# Mutations in a minibinder against a RES family NAD+ phosphorylase

The target was a RES family NAD+ phosphorylase from Bacteroidota.

Target sequence: MEVYKICRGNYANKLSASGVSNRWNKEDELVIYTGGTIALATLENVAHRASINIAKPYKLLRIEIKEQTLIKEISVKQLPKSWSSLEAYIELQEIGSDWYQSMGSLVLKVPSAIVSQEFNYVINTKHPLFLSNVVLASVEDWIWDKRLL

Starting minibinder: QRRYSLSIESGKDDYTVKVTLKVDNKVVTVTAKVKKKKTPKSVVRFLFNQVLNDVIEEDDPEDIVKTALRSLDEIKKKHGLDINASVTVKPLKN

Here is the predicted structure of the unmutated complex.
């Protein structure tokens, strides 16, 4: 299956992870966040509009996950009612860290906090199957539509 | 070797947040005081990790300063937080 990331051009040539904590990972957990659609990947950037530097080149990454059996899903029904709130971030980070540390799956499929009917795909770059099963299929120029900024 | 750090200290009425980022032989430092107003420390930590996520892929210290200030302004507006912050750039000392 294919997942998507929009990022700065200088970081587009390889799949790397910063280790900065986010909704589904603790500090130093080396994961890559992707969207299930290009539109969702666009919305993820627009939700953090401050990070968009229009003077810099952007790329759309198409990332292939070779087998769907490598993906563990967490549905909204398994989460607290207020899971997308700021107060829930600690609980979500615990869930994500447990997944990361267990090495049980290469990819965690989670509801998007922006469009809860769609999914983010969190990729564990330290998983033994990462190098053989996650492929950077293409890198293409991304031009921001100014109406989104 | 870690390229960034984030620390939060709880004072009487404020959190003091310090975020550092090493880039291009310089250290960019964000220092902020955030009024508590019943906001949990964990929420403040998450929001400043968002600032760090907004800047972590920048390769130019001046762009980091601009992006950090925009990110802090966004946090103030979206969450109604009272944040007083400064951003400095200093060379790495050997």
């Amino acid at each position: 299956m294919e997942v998507y990331k929009i990022c700065r051009g200088n970081y587009a040539n390889k799949l790397s992870a910063s280790g900065v904590s986010n909704r589904w990972n603790k500090e130093d957990e080396l994961v890559i966040y992707t969207g299930g659609t290009i539109a969702l990947a666009t919305l993820e950037n627009v939700a953090h509009r401050a990070s968009i530097n229009i003077a810099k080149p952007y790329k759309l990454l198409r990332i292939e996950i070779k087998e769907q059996t490598l993906i563990k899903e967490i549905s909204v029904k398994q989460l607290p009612k207020s899971w997308s709130s700021l107060e829930a971030y600690i609980e979500l980070q615990e869930i994500g860290s447990d997944w990361y540390q267990s090495m049980g799956s290469l990819v965690l499929k989670v509801p998007s906090a922006i469009v809860s009917q769609e999914f983010n795909y969190v990729i564990n770059t330290k998983h033994p199957l990462f190098l053989s099963n996650v492929v950077l299929a293409s890198v293409e120029d991304w031009i921001w539509d100014k109406r989104l900024l | 070797q870690r390229r960034y750090s984030l620390s939060i200290e709880s004072g009487k009425d404020d959190y003091t947040v310090k975020v550092t980022l090493k880039v291009d032989n310089k250290v960019v430092t964000v220092t902020a005081k955030v009024k508590k107003k019943k906001t949990p420390k964990s929420v403040v930590r998450f929001l400043f990790n968002q600032v760090l996520n907004d800047v972590i892929e920048e390769d130019d210290p001046e762009d980091i300063v601009k992006t950090a200030l925009r990110s802090l302004d966004e946090i103030k507006k979206k969450h109604g937080l009272d944040i007083n912050a400064s951003v400095t750039v200093k060379p790495l000392k050997n």

All structures and binding outcomes described here were computed, and none has experimental support.

## I56R, E58D and D63E

The predicted grip of the I56R/E58D/D63E variant on the target loosened greatly. In the binder's first helix, I56 had rested against target S18 and V20; arginine left that patch and lay near the like charge of target R8. The loop mutation E58D preserved a salt bridge to R8 and added contacts with target N10 and Y11, while D63E, in the second helix, lost a salt bridge to target K56. Lost packing and charge repulsion were plausible causes, but no mutation could be singled out. The starting design remained the parent sequence.

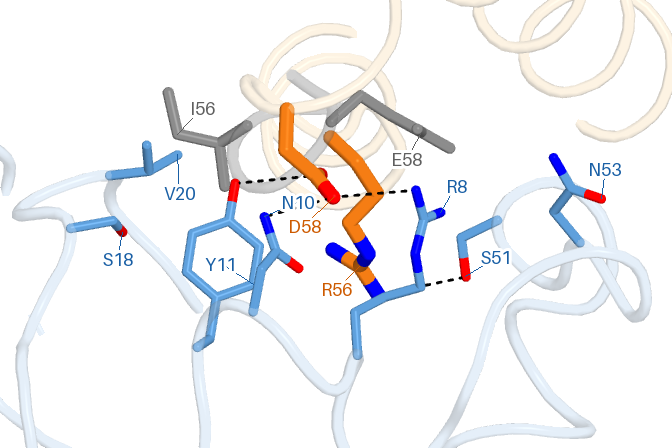
E58D and I56R near target R8, N10, Y11, S18 and V20, with old side chains in gray, new ones in orange and target residues in blue. In every panel, a dashed line is a polar contact in that particular model; the discussion ignores those that don't recur across predictions.

## I56T

On its own, I56T impaired predicted binding. Threonine only grazed target Y11 and V20, where isoleucine had fitted against S18 and V20. The smaller, more polar side chain probably covered this patch poorly, and new hydrogen bonds from binder Y4 and E57 to the target backbone did not compensate. The mutation was discarded.

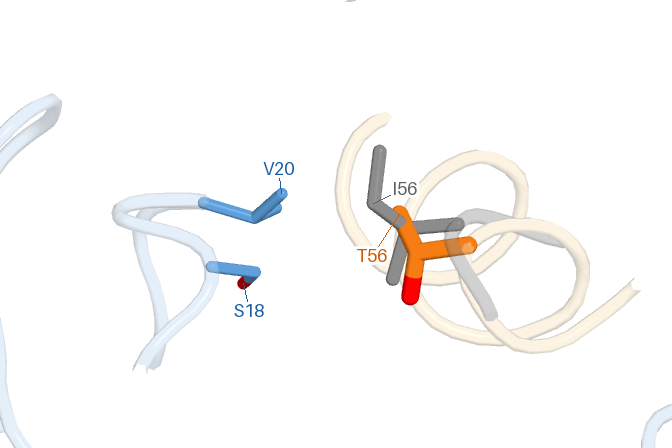
I56T beside target S18 and V20.

## F46I

F46I was, by prediction, a probable improvement. This first-helix phenylalanine had contacted target N22, L86 and Y89, whereas isoleucine kept only L86 and Y89. A compact, branched hydrocarbon may have suited that nonpolar surface better than a ring, although no new contact accounted for the gain. The variant became the parent sequence.

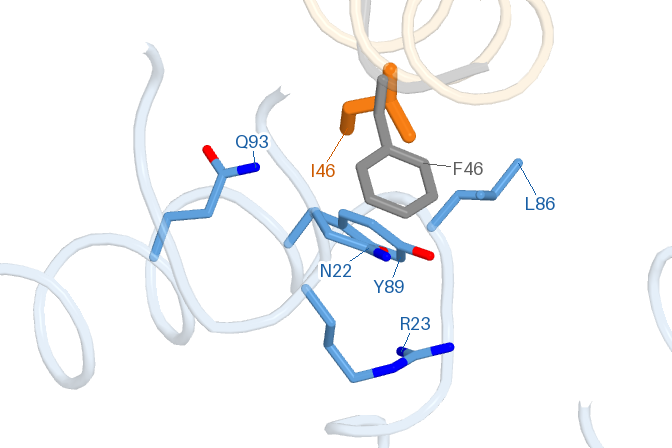
F46I among target N22, R23, L86, Y89 and Q93.

## K26E

Once K26E was in the sequence, computed affinity was essentially unchanged. Neither lysine nor glutamate at this third-strand position made lasting contact with the target, which probably explained the tolerance of a charge reversal. Binder D63 gained a hydrogen bond to target N53, but the mutation was not retained.

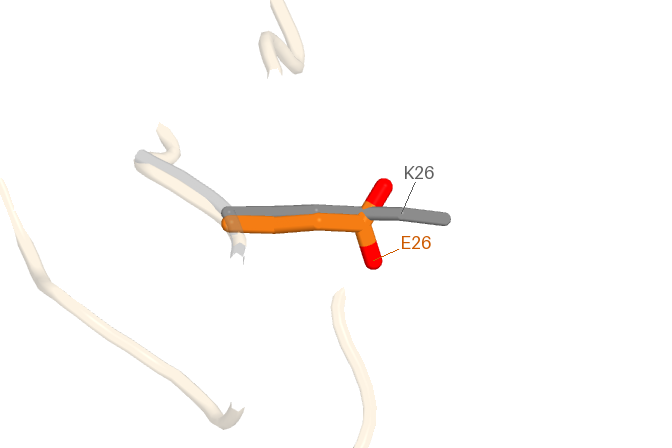
K26E, with no target residue near enough to be drawn.

## V43F, L47V and H79L

With V43F, L47V and H79L in place, the modelled binder plausibly bound about as well as the parent sequence. All three helical positions faced target L86. Phenylalanine at 43 made fuller contact with it and reached target E87, while valine at 47 lost contact and leucine at 79 only brushed it. Gains and losses around the same leucine may have cancelled, and none of the mutations was kept.

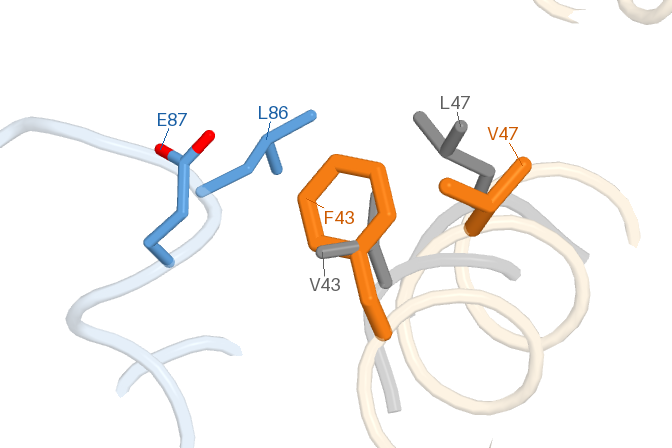
V43F and L47V near target L86 and E87.

## L52I

The predicted grip of the L52I variant neither tightened nor loosened. Both isomers lay against target V20 from the first helix, suggesting that either branching pattern supplied enough nonpolar surface. Binder Y4 lost its contact with target E27 at no apparent cost. The parent sequence kept leucine.

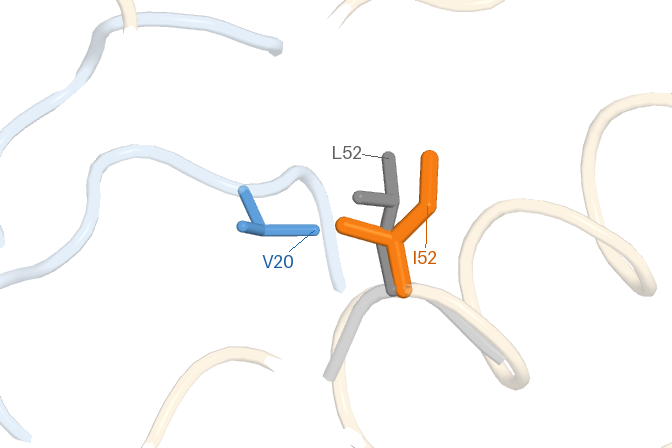
L52I beside target V20.

## I46T, Q50M and I56V

Together, the first-helix mutations I46T, Q50M and I56V did not appreciably move predicted binding. Threonine at 46 kept target Y89 but lost L86, which binder V43 now engaged. Methionine at 50 stayed against target H48 and exchanged a hydrogen bond to Y89 for packing. Valine at 56 still covered target S18 and V20. Since similarly sized threonine had not, nonpolar character appeared to matter there. The variant was set aside.

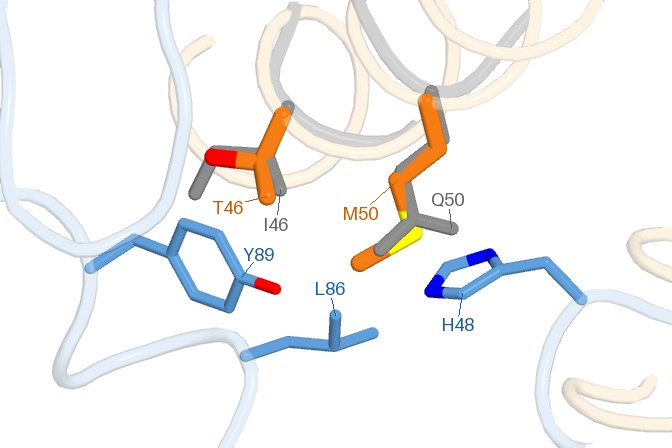
Q50M and I46T with target H48, L86 and Y89.

## R2Q, Y4T and E58K

The combination of R2Q, Y4T and E58K was computed to be probably neutral. Near the binder's N-terminus, R2Q removed salt bridges to target E27 and D28, and the first-strand mutation Y4T removed a hydrogen bond to the backbone of target G19 along with most of the ring's packing. Lysine at 58 replaced attraction to target R8 with a like charge, but hydrogen-bonded to the backbone of target S51.

Binder D63 meanwhile switched from target K56 to R8, and binder D60 paired with K56. This rearrangement may have offset the losses, or the lost contacts may have contributed little. The parent sequence was unchanged.

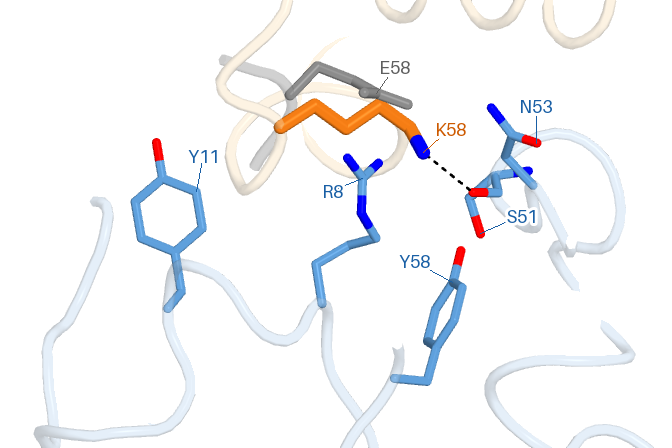
E58K among target R8, Y11, S51, N53 and Y58.

## N49Y

After N49Y was introduced into the first helix, expected affinity stayed about the same. Asparagine had hydrogen-bonded to target S21; tyrosine instead spread over target V20, S21 and E27 and hydrogen-bonded to E27. The broader contact brought no evident advantage, and it was not carried forward.

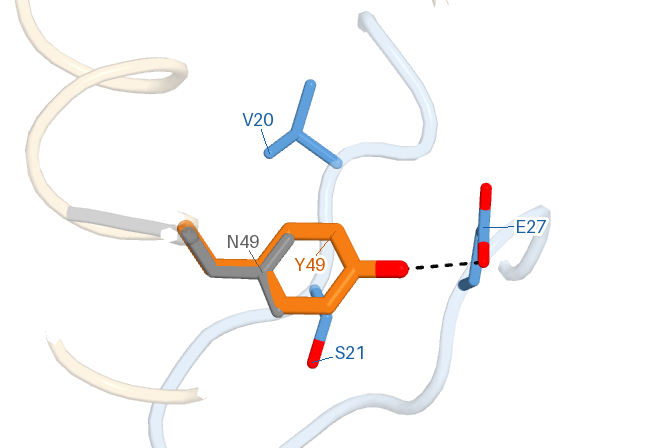
N49Y against target V20, S21 and E27.

## R2Y, Y4I and I56V

Carrying R2Y, Y4I and I56V, the modelled binder plausibly bound the target worse. Tyrosine at 2 could not replace the salt bridges to target E27 and D28, and isoleucine at 4 lost the hydrogen bond to target G19 and most nearby packing. Valine at 56 now held target S18 but not V20. Other replacements at 2 and 4 had been tolerated, as had I56V, so thinning the cover of V20 from both 4 and 56 may have been the difficulty. The variant was dropped.

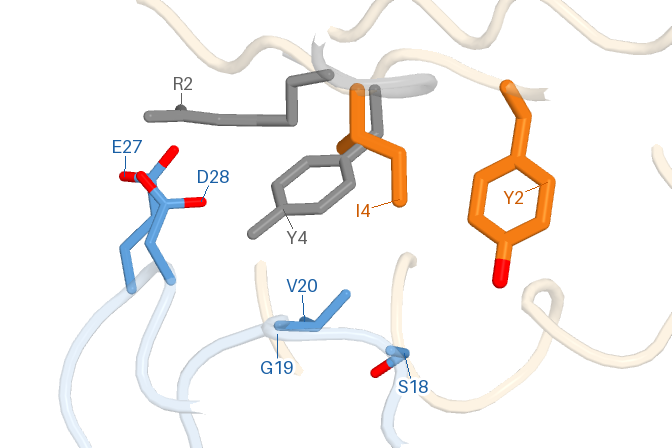
Y4I and R2Y near target S18, G19, V20, E27 and D28.

## Y4V, I56L and H79N

The computed grip of the Y4V/I56L/H79N variant loosened sharply. Valine at 4 lost the hydrogen bond to target G19 and scarcely reached V20, leucine at 56 kept V20 but lost target S18, and asparagine at 79 largely withdrew from target L86. Binder R2, though unmutated, also lost its salt bridges. Weakening several patches at once probably explained the size of the decline, and the parent sequence stood.

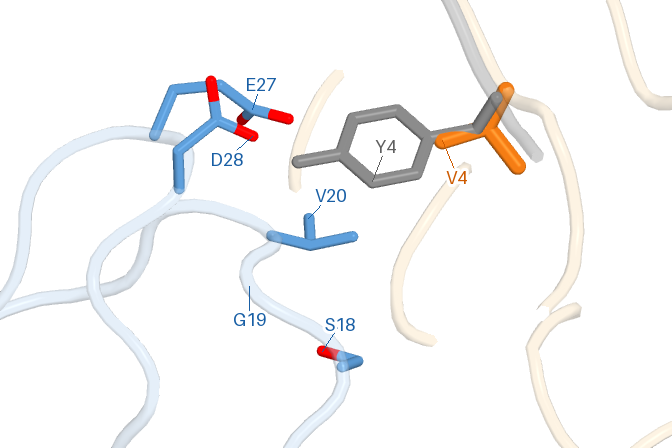
Y4V with target S18, G19, V20, E27 and D28.

## N53R

The first-helix mutation N53R made little difference to predicted binding. Arginine preserved the asparagine's contact with target V20 and its hydrogen bond to the backbone of target S21, and added packing and a hydrogen bond with target N22. The cost of ordering a long, flexible side chain may have absorbed that gain. Asparagine was retained.

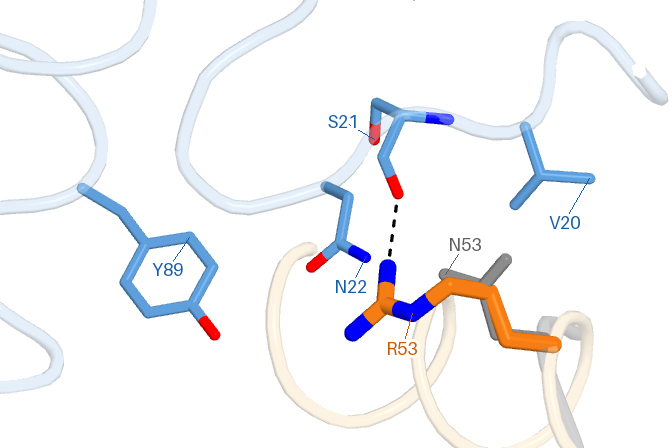
N53R among target V20, S21, N22 and Y89.

## N25G, D54L and E58Q

N25G, D54L and E58Q together gave a probable improvement in modelled binding. In the first helix, D54 had touched target S51, and leucine extended this contact to target H48. Glutamine at 58 gave up the salt bridge to target R8, but binder D63 took it over while binder D60 paired with target K56, as in the variant containing E58K. Binder position 25 lay in a loop without steady target contact before or after.

Replacing a carboxylate, which is costly to shield from water, with leucine offered a reasonable explanation, although no variant isolated it. All three mutations joined F46I in the parent sequence.

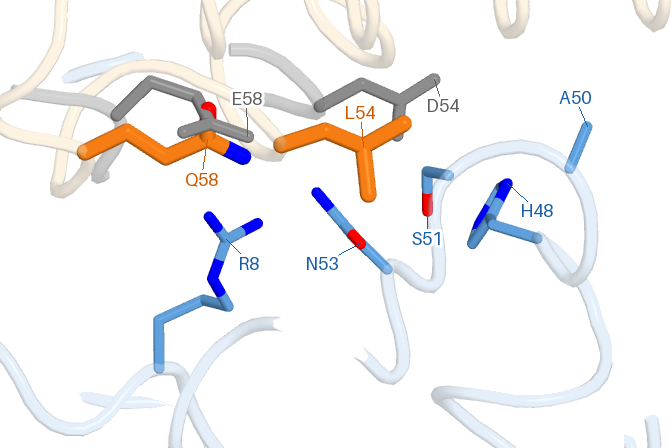
D54L and E58Q near target R8, H48, A50, S51 and N53.

## A32K

Once A32K was added, predicted affinity was lower. This third-strand position had no stable contact with the target in either form, and a new hydrogen bond from binder R3 to target Y11 did not explain the decline. A long, charged side chain may have disturbed the binder's own fold. Alanine was kept.

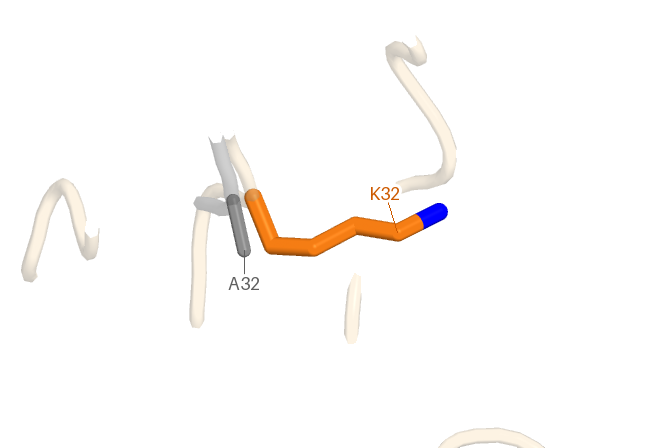
A32K, with no target residue within drawing distance.

## Y4F, L54Y and D63K

With Y4F, L54Y and D63K in place, the binder was predicted to bind less well. Phenylalanine at 4 lay across target G19, V20 and E27 but lacked the hydroxyl needed to hydrogen-bond to G19. Tyrosine at 54 retained target H48 and S51 and added a hydrogen bond to H48. Lysine at 63 lost the salt bridge to target R8, the hydrogen bond to target N53 and the contact with target K56, and binder D60 also parted from K56. Disruption of this charged network was a likely, though unseparated, cause. The variant was not adopted.

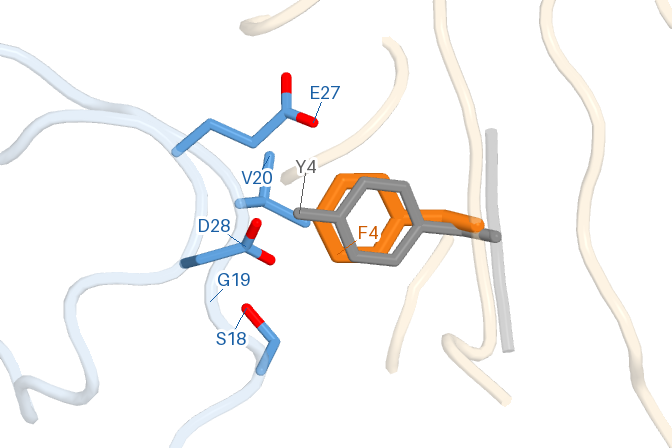
Y4F beside target S18, G19, V20, E27 and D28.

## The resulting design and the target's preferences

The best design carried N25G, F46I, D54L and E58Q. It was predicted to bind better than the starting minibinder, with a confidently modelled interface.

Final sequence: QRRYSLSIESGKDDYTVKVTLKVDGKVVTVTAKVKKKKTPKSVVRILFNQVLNLVIEQDDPEDIVKTALRSLDEIKKKHGLDINASVTVKPLKN

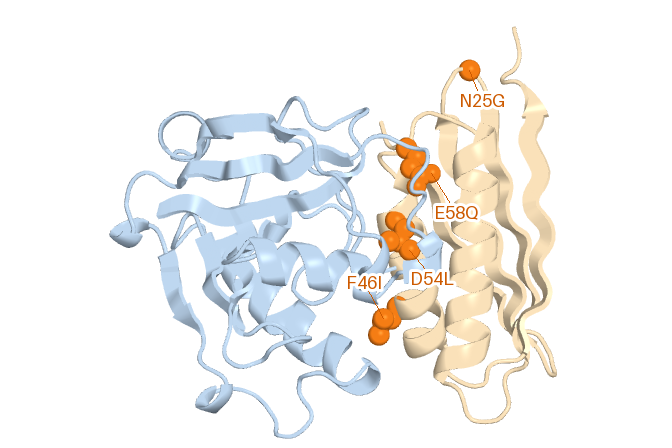
The whole final complex, with the target in pale blue, the binder in pale orange and side chains that differ from the start as orange spheres.

The predictions favored a first helix presenting aliphatic side chains to the target: isoleucine at 46 against target L86 and Y89, isoleucine at 56 across target S18 and V20, and leucine at 54 against target H48 and S51. Single mutations supported the first two choices, whereas leucine at 54 was supported only as part of a group. Acidic binder residues at 60 and 63 appeared to suit target K56 and R8, and with that pairing the acid at 58 was dispensable.

The predictions disfavored polar or charged residues at binder position 56, and every variant in which that position lost its hold on target S18 or V20 fared worse. They also disfavored lysine at 32, the combinations that replaced binder D63, and those that shrank binder Y4 while altering I56. Larger side chains at binder positions 49 and 53 added contacts without raising predicted affinity.